User: The target is a ParB/RepB/Spo0J family partition protein from Klebsiella.

Target sequence: MAKNSIDAYGASGKSNVLFFEPESLHLVTDTTHPLYDERVHLPLNEAVILNIMELGVLEPIIVWKDPETGKTCVVAGRQRVKNAMEANARRKRAGLEPWPVPGIAKRGSAIQMAKYMVSENEITQPDTPLGRAKKMVQQMEYGHDENDIALLFGCSVKTVQATVALLDATHAVQ

Starting minibinder: SAALERLRRMRRELRQIKRFFQSELEETKDPELREFFRELIAMSAELLREVNEAIRREEAEEAAQ

A model of the two together, with the target as the first chain:
């Protein structure tokens, strides 16, 4: 009824927020999958677990239903999901209700989901300098142009070009 | 020779890349970007050493022929 009015004045925050049981979410560990990120293996964080036990997860994660497997994959927010699983296990032992995890479902290709993954990870857990350079090249191999990559990584297009050229030269010397 | 021309072109490009990152380092205040540029400068310098060695080997081989 009023949807057109909301869209006319609304902002990007109009995305439907869904609530997930953290155990129903798939954390990609297959190293060949576009959504694989080595940070899935980081240890749990006690301070984060305790915070989630008290307040729940406040910042929505990003999820995507993989059309090949039907699984709901975590695109962004892996650490929040991992720590929420432990927080909910502790809440259950204490006789408390578990917290659901808020999430925003995105549609698109696995490559588009890799874009969301890179943007979120750069904010919360910055890569090492070499890992950052390798992720730039990986995004280019997935079909992103240099302007998109420069925007995603917060640098100039010339920096992207020079980084790619340097990594290409490394391969050629070998 | 074609191999020597490729190596000299690569050396020229690596010098340009290194100079570019050095310039960016001088103008950038963000500590994470500065560390990124320092690492890329170091990589460029190491590659230049390797390319210079390869050029010397090719020059010696052509002189022996």
């Amino acid at each position: 009824m009023a949807k057109n009015s909301i869209d006319a004045y609304g902002a990007s925050g109009k995305s439907n927020v869904l609530f997930f049981e953290p155990e129903s979410l798939h954390l990609v560990t297959d190293t060949t999958h576009p959504l694989y990120d080595e940070r899935v293996h980081l240890p749990l964080n006690e301070a984060v677990i305790l915070n989630i036990m008290e307040l729940g997860v406040l910042e929505p994660i990003i999820v995507w239903k993989d059309p090949e497997t039907g699984k709901t994959c975590v695109v962004a927010g892996r650490q929040r999901v991992k720590n929420a699983m432990e927080a909910n296990a502790r809440r259950k032992r204490a006789g408390l209700e578990p917290w659901p995890v808020p999430g925003i479902a995105k549609r698109g290709s696995a490559i588009q989901m890799a874009k969301y993954m890179v943007s979120e990870n750069e904010i919360t857990q910055p890569d090492t300098p070499l890992g950052r350079a390798k992720k730039m090249v990986q995004q280019m191999e997935y079909g992103h142009d240099e302007n998109d990559i420069a925007l995603l990584f917060g640098c100039s297009v010339k920096t992207v070009q020079a980084t790619v050229a340097l990594l290409d030269a490394t391969h050629a010397v070998q | 020779s074609a191999a020597l021309e490729r190596l000299r072109r690569m050396r020229r490009e690596l010098r340009q890349i290194k100079r570019f990152f050095q310039s960016e380092l001088e103008e950038t205040k963000d500590p994470e970007l500065r560390e990124f540029f320092r690492e890329l400068i170091a990589m460029s310098a190491e590659l230049l050493r390797e390319v210079n060695e390869a050029i010397r080997r090719e020059e010696a081989e052509e002189a022996a022929q």

Expert: All structures and binding effects here are computational predictions, with no experimental measurements behind them.

User: What does E24R, in the binder's first helix, do in the opening round?

Expert: Predicted binding is weaker. E24 only grazes the target's T159, and the variant has no reliable pose. Reversing the charge near the target's K158 may be unfavorable, but that is an inference. The starting design remains the running best.

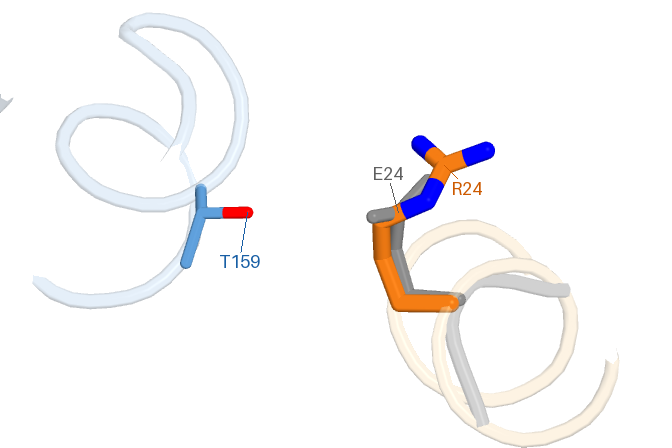
E24R is overlaid on the earlier pose beside the target's T159, with the old side chain gray, the new one orange and target residues blue. In every panel, a dashed line is a polar contact in that particular model; the text goes by what most predictions agree on, which may be fewer bonds.

User: What about F36Y with F37K, in the second helix?

Expert: The pair is inferior by the score and is dropped. F36 lies against the target's P129, R132, A133 and M136, and F37 against its T159. The variant cannot be placed confidently. Both mutations add polarity to a nonpolar face, and this round cannot separate their effects.

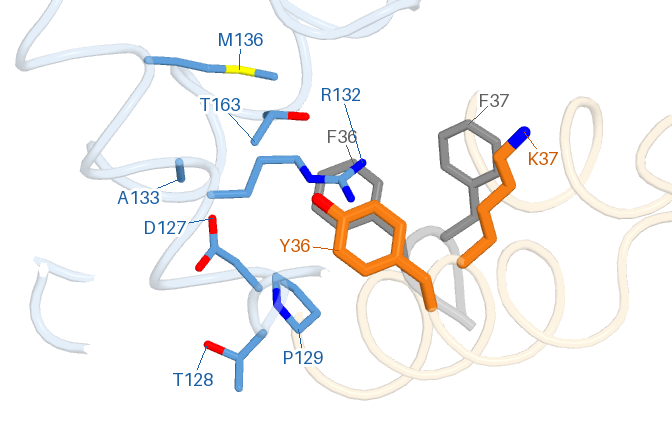
F36Y and F37K are shown with target residues including P129, R132, A133 and M136.

User: And L40M, a turn further along?

Expert: Predicted binding is stronger, so this becomes the running best. L40 rests on the target's L166, while methionine keeps that contact and adds P129 and A133. Its longer, flexible side chain probably fills more of this hydrophobic patch.

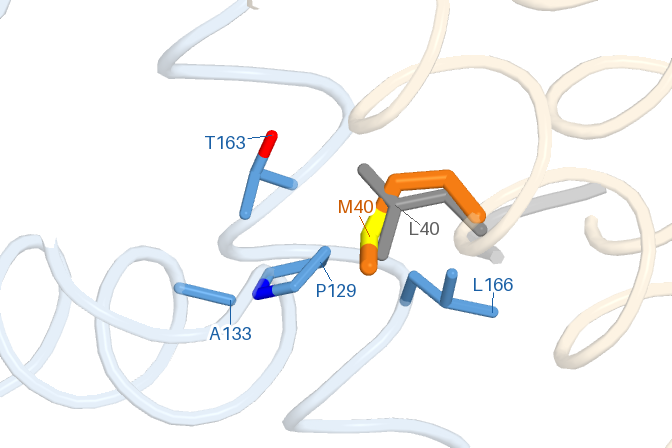
L40M is shown with the target's P129, A133, T163 and L166.

User: How does S44I fare in the same helix?

Expert: It is far inferior by the score and is discarded. S44 just brushes the target's L166, and with isoleucine no dependable pose emerges. There may be too little room for a branched side chain, even a hydrophobic one.

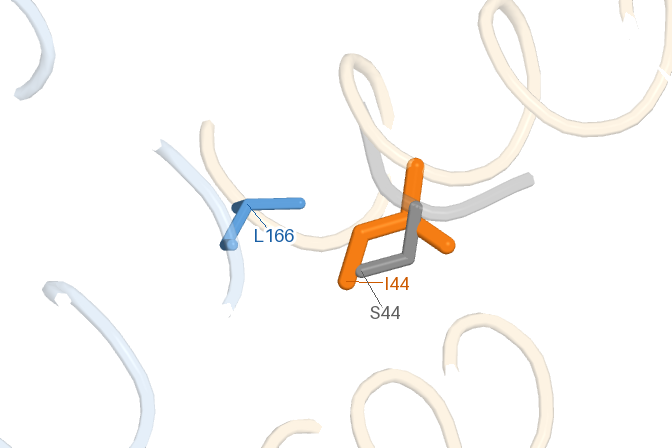
S44I is shown beside the target's L166.

User: What happens with F36L?

Expert: Predicted binding weakens, and F36 stays. In the running best, its ring touches the target's P129, R132, M136 and T163. The leucine variant's placement is uncertain, which suggests that a smaller aliphatic group cannot replace the broad aromatic surface.

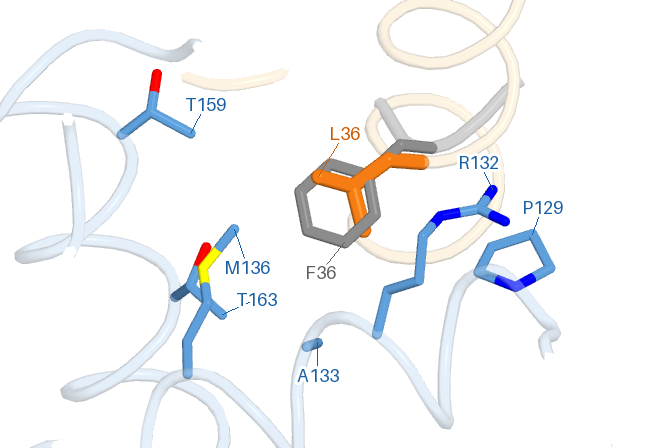
F36L is shown with target residues including P129, R132, M136 and T163.

User: What does M40G do?

Expert: It is inferior by the score, so methionine is retained. M40 covers the target's P129, A133 and L166, whereas glycine hardly reaches P129 and L166. The binder's L47 also loses the target's A169. Removing the side chain probably leaves a gap and may loosen the helix.

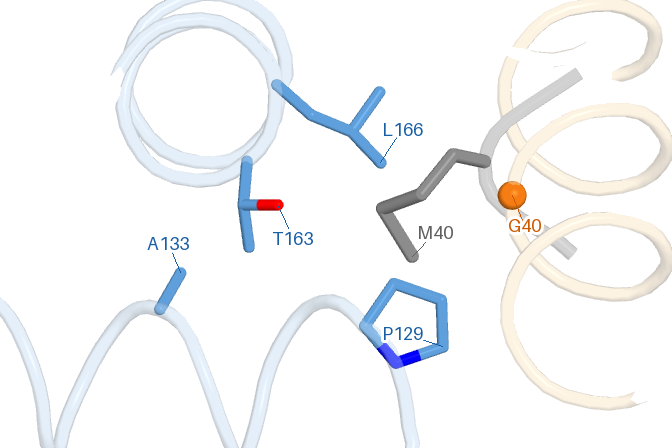
M40G is shown with the target's P129, A133, T163 and L166.

User: How about Q16R, in the first helix?

Expert: Predicted binding is essentially unchanged, and the mutation is not kept. Neither side chain holds a steady contact with the target. The binder's M40 loses the target's P129, at no evident cost.

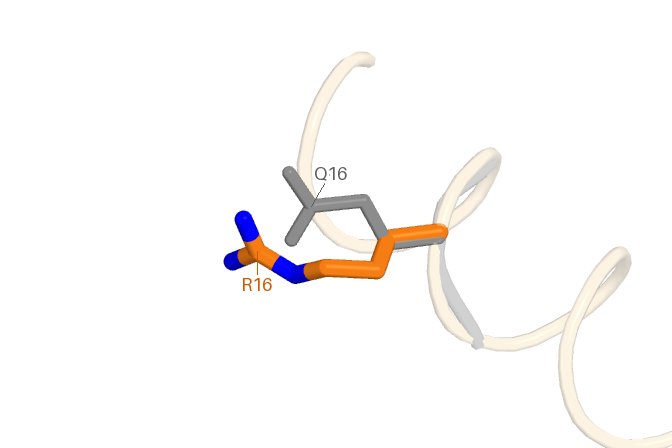
Q16R is shown with no target residue close enough to draw.

User: What comes of F36P?

Expert: Predicted binding is much weaker, and the running best stands. Proline removes the ring that meets the target's P129, R132, M136 and T163, and no trustworthy pose remains. It also lacks a backbone NH, so it probably disturbs the second helix too.

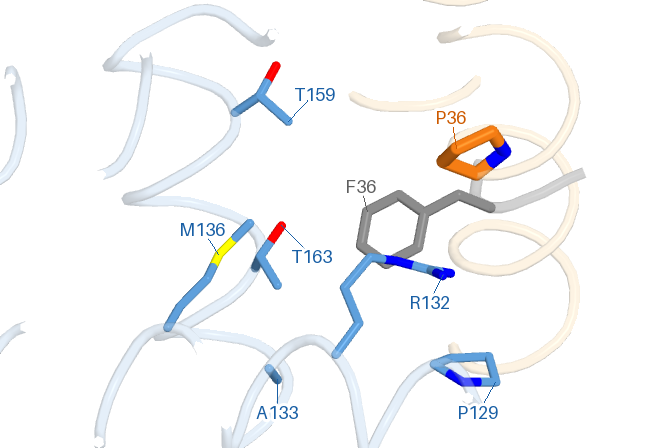
F36P is shown with target residues including P129, R132, M136 and T163.

User: And L33W, near the start of that helix?

Expert: This is far superior by the score and becomes the running best. L33 only skims the target's R132, G154 and C155, but tryptophan settles against R132, M136 and C155. The binder's E32 also gains contact with the target's R132, and E35 with its P129. The large indole likely fills space that leucine leaves open between a target helix and loop.

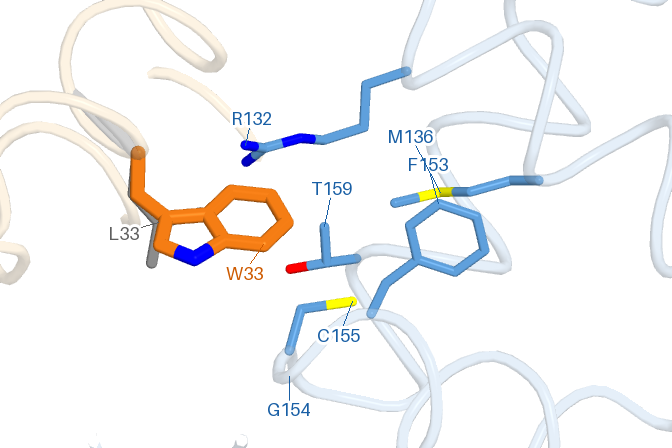
L33W is shown with the target's R132, M136, G154 and C155, the old binder overlaid on the new pose.

User: What does D30S do in the loop between the binder's helices?

Expert: The two designs are about level by the score, so D30 stays. Neither residue steadily touches the target, which may be why removing the charge matters little.

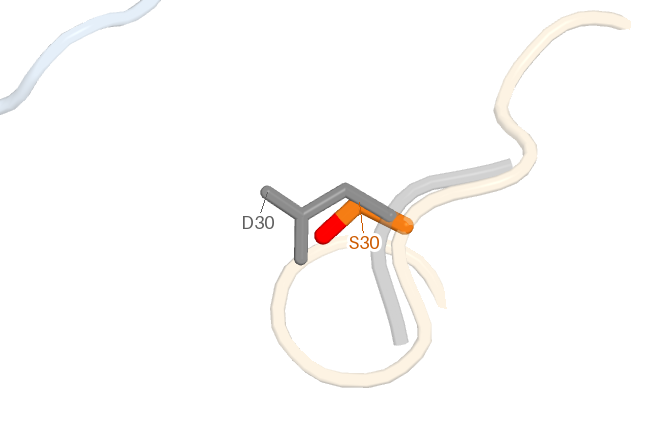
D30S is shown with the old binder overlaid on the new pose and no target residue close enough to draw.

User: What about M10L in the first helix together with L47T in the second?

Expert: Predicted binding is stronger, and both mutations enter the running best. Position 10 shifts from the target's V173 to its A169 and A172. L47 touches the target's A169, T170 and V173, while threonine keeps only T170, which the binder's M43 now also meets. The shorter side chains may let the helices fit together more closely, but neither mutation can be credited alone.

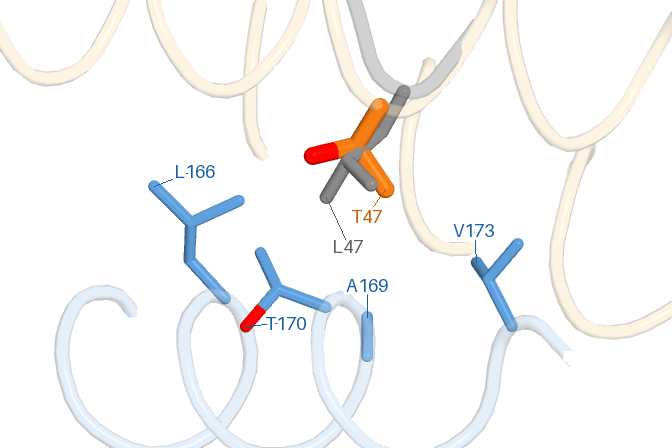
L47T is shown with the target's L166, A169, T170 and V173.

User: How does W33T turn out?

Expert: Predicted binding is far weaker, so tryptophan stays. W33 nestles against the target's R132, M136, G154 and C155, while threonine makes no lasting contact. The binder's E32 also loses its packing and salt bridge with the target's R132, although M40 regains P129. Bulk at position 33 appears to anchor this end of the interface.

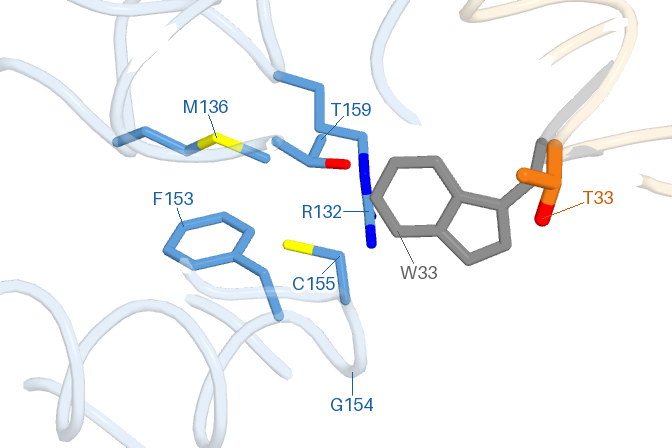
W33T is shown with target residues including R132, M136, G154 and C155.

User: And K29R, in the binder's loop?

Expert: There is no clear change by the score, and it is not adopted. Both residues are positive, and neither engages the target consistently. The binder's M40 picks up the target's P129 without apparent benefit.

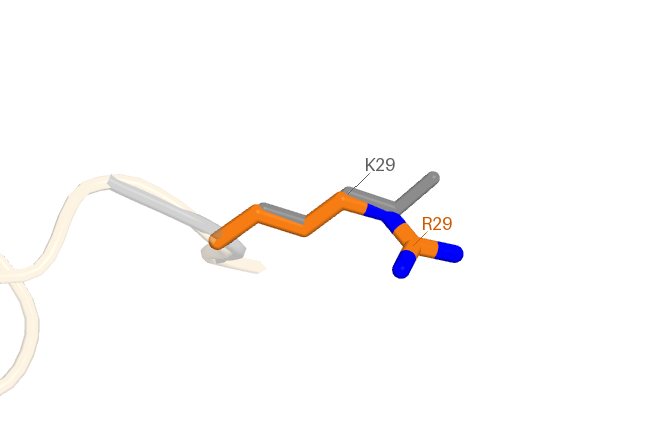
K29R is shown with no target residue close enough to draw.

User: What does D30S do on the current running best?

Expert: Predicted binding again stays about the same, and D30 remains. This loop position still has no stable target contact with either side chain.

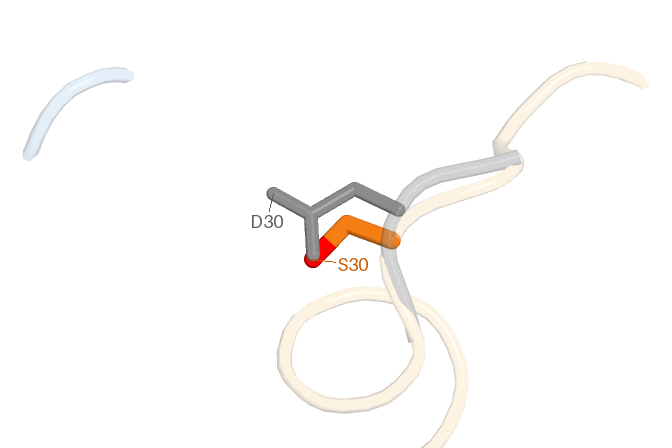
D30S is shown with no target residue close enough to draw.

User: What about A54L, late in the second helix?

Expert: It roughly ties by the score and is left out. Alanine makes no steady contact, and leucine only grazes the target's V173, probably burying too little surface to matter.

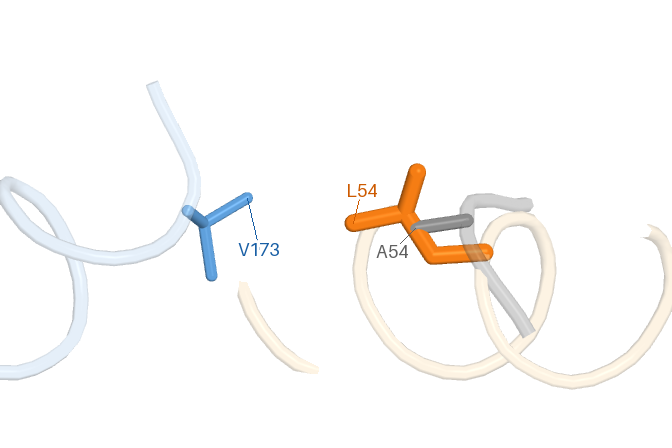
A54L is shown beside the target's V173.

User: How do I17P and F21Y fare together in the first helix?

Expert: Predicted binding is weaker, and neither is carried forward. I17 lies on the target's A165 and L166, whereas proline meets only A162. F21 rests on the target's A162 and T163. Tyrosine lies against A162 and L166, and hydrogen bonds to T163 and to the backbone of A162 and T163.

Elsewhere, the binder's T47 gains a hydrogen bond to the target's T170 and M40 regains P129, but E32 loses its packing on R132 and M43 loses T170. Helix strain from proline could outweigh the new bonds, though the round isolates neither mutation.

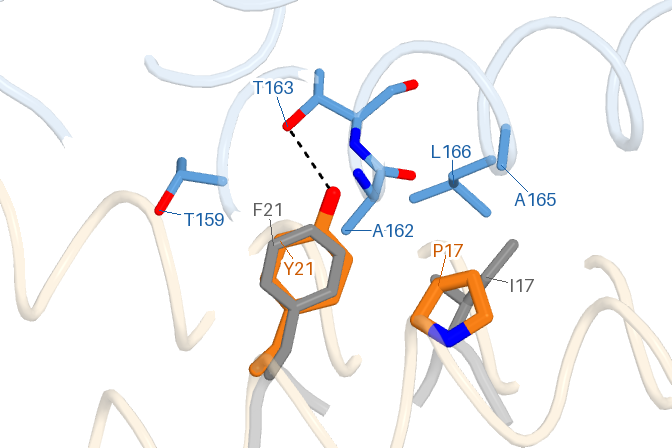
I17P and F21Y are shown with target residues including A162, T163, A165 and L166.

User: And F36Y by itself?

Expert: Predicted binding is about equal, so F36 stays. Tyrosine keeps the ring against the target's P129, R132 and A133, and trades packing on T163 for a hydrogen bond. The binder's M40 gains the target's P129, while F21 loses T163. This tolerance hints that F37K is the costly half of the earlier pair, although the surrounding design differs.

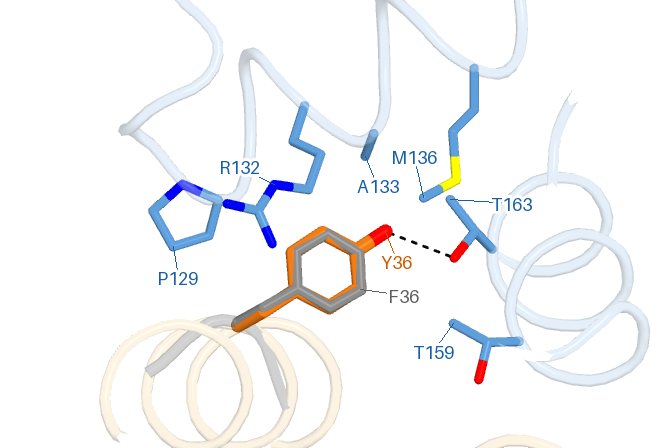
F36Y is shown with target residues including P129, R132, A133 and T163.

User: Which design is best overall, and what does this target want from a binder?

Expert: The best carries M10L, L33W, L40M and L47T. It is far superior to the start by the score, and its modelled interface is confident.

Final sequence: SAALERLRRLRRELRQIKRFFQSELEETKDPEWREFFREMIAMSAETLREVNEAIRREEAEEAAQ

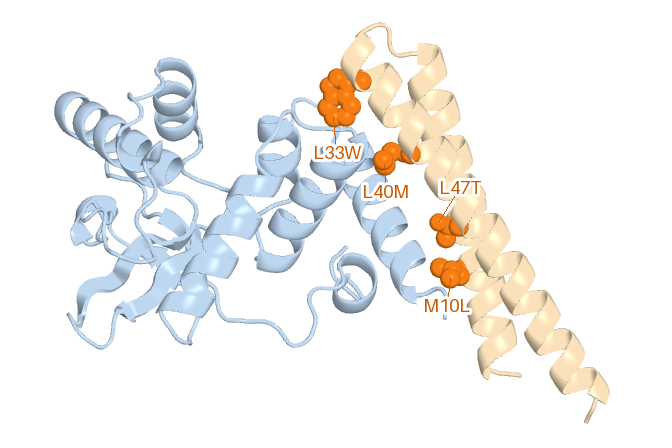
The final complex shows the target in pale blue, the binder in pale orange and the mutated side chains as orange spheres.

The predictions favor a largely hydrophobic face spread over both binder helices. Position 33 does best with a large aromatic, tryptophan, against the target's R132, M136, G154 and C155, with the binder's E32 forming a salt bridge to R132. Position 36 favors phenylalanine or tyrosine over the target's P129, R132 and A133, and position 40 favors methionine against its A133 and L166.

The binder's L14, I17, F20 and F21 supply nonpolar cover along the target's helix from K158 to A169. Toward the target's A169 to A172, L10 and T47 are favored as a pair, with the binder's M43 and V51 touching T170 and V173 respectively.

The predictions disfavor small residues at binder positions 33 and 40, leucine or proline at 36, isoleucine at 44 and arginine at 24. Lysine at 37 and proline at 17 are suspect, though each is tried only in a pair. The mutations tried at 16, 29, 30 and 54, which make little or no target contact, leave predicted binding about the same.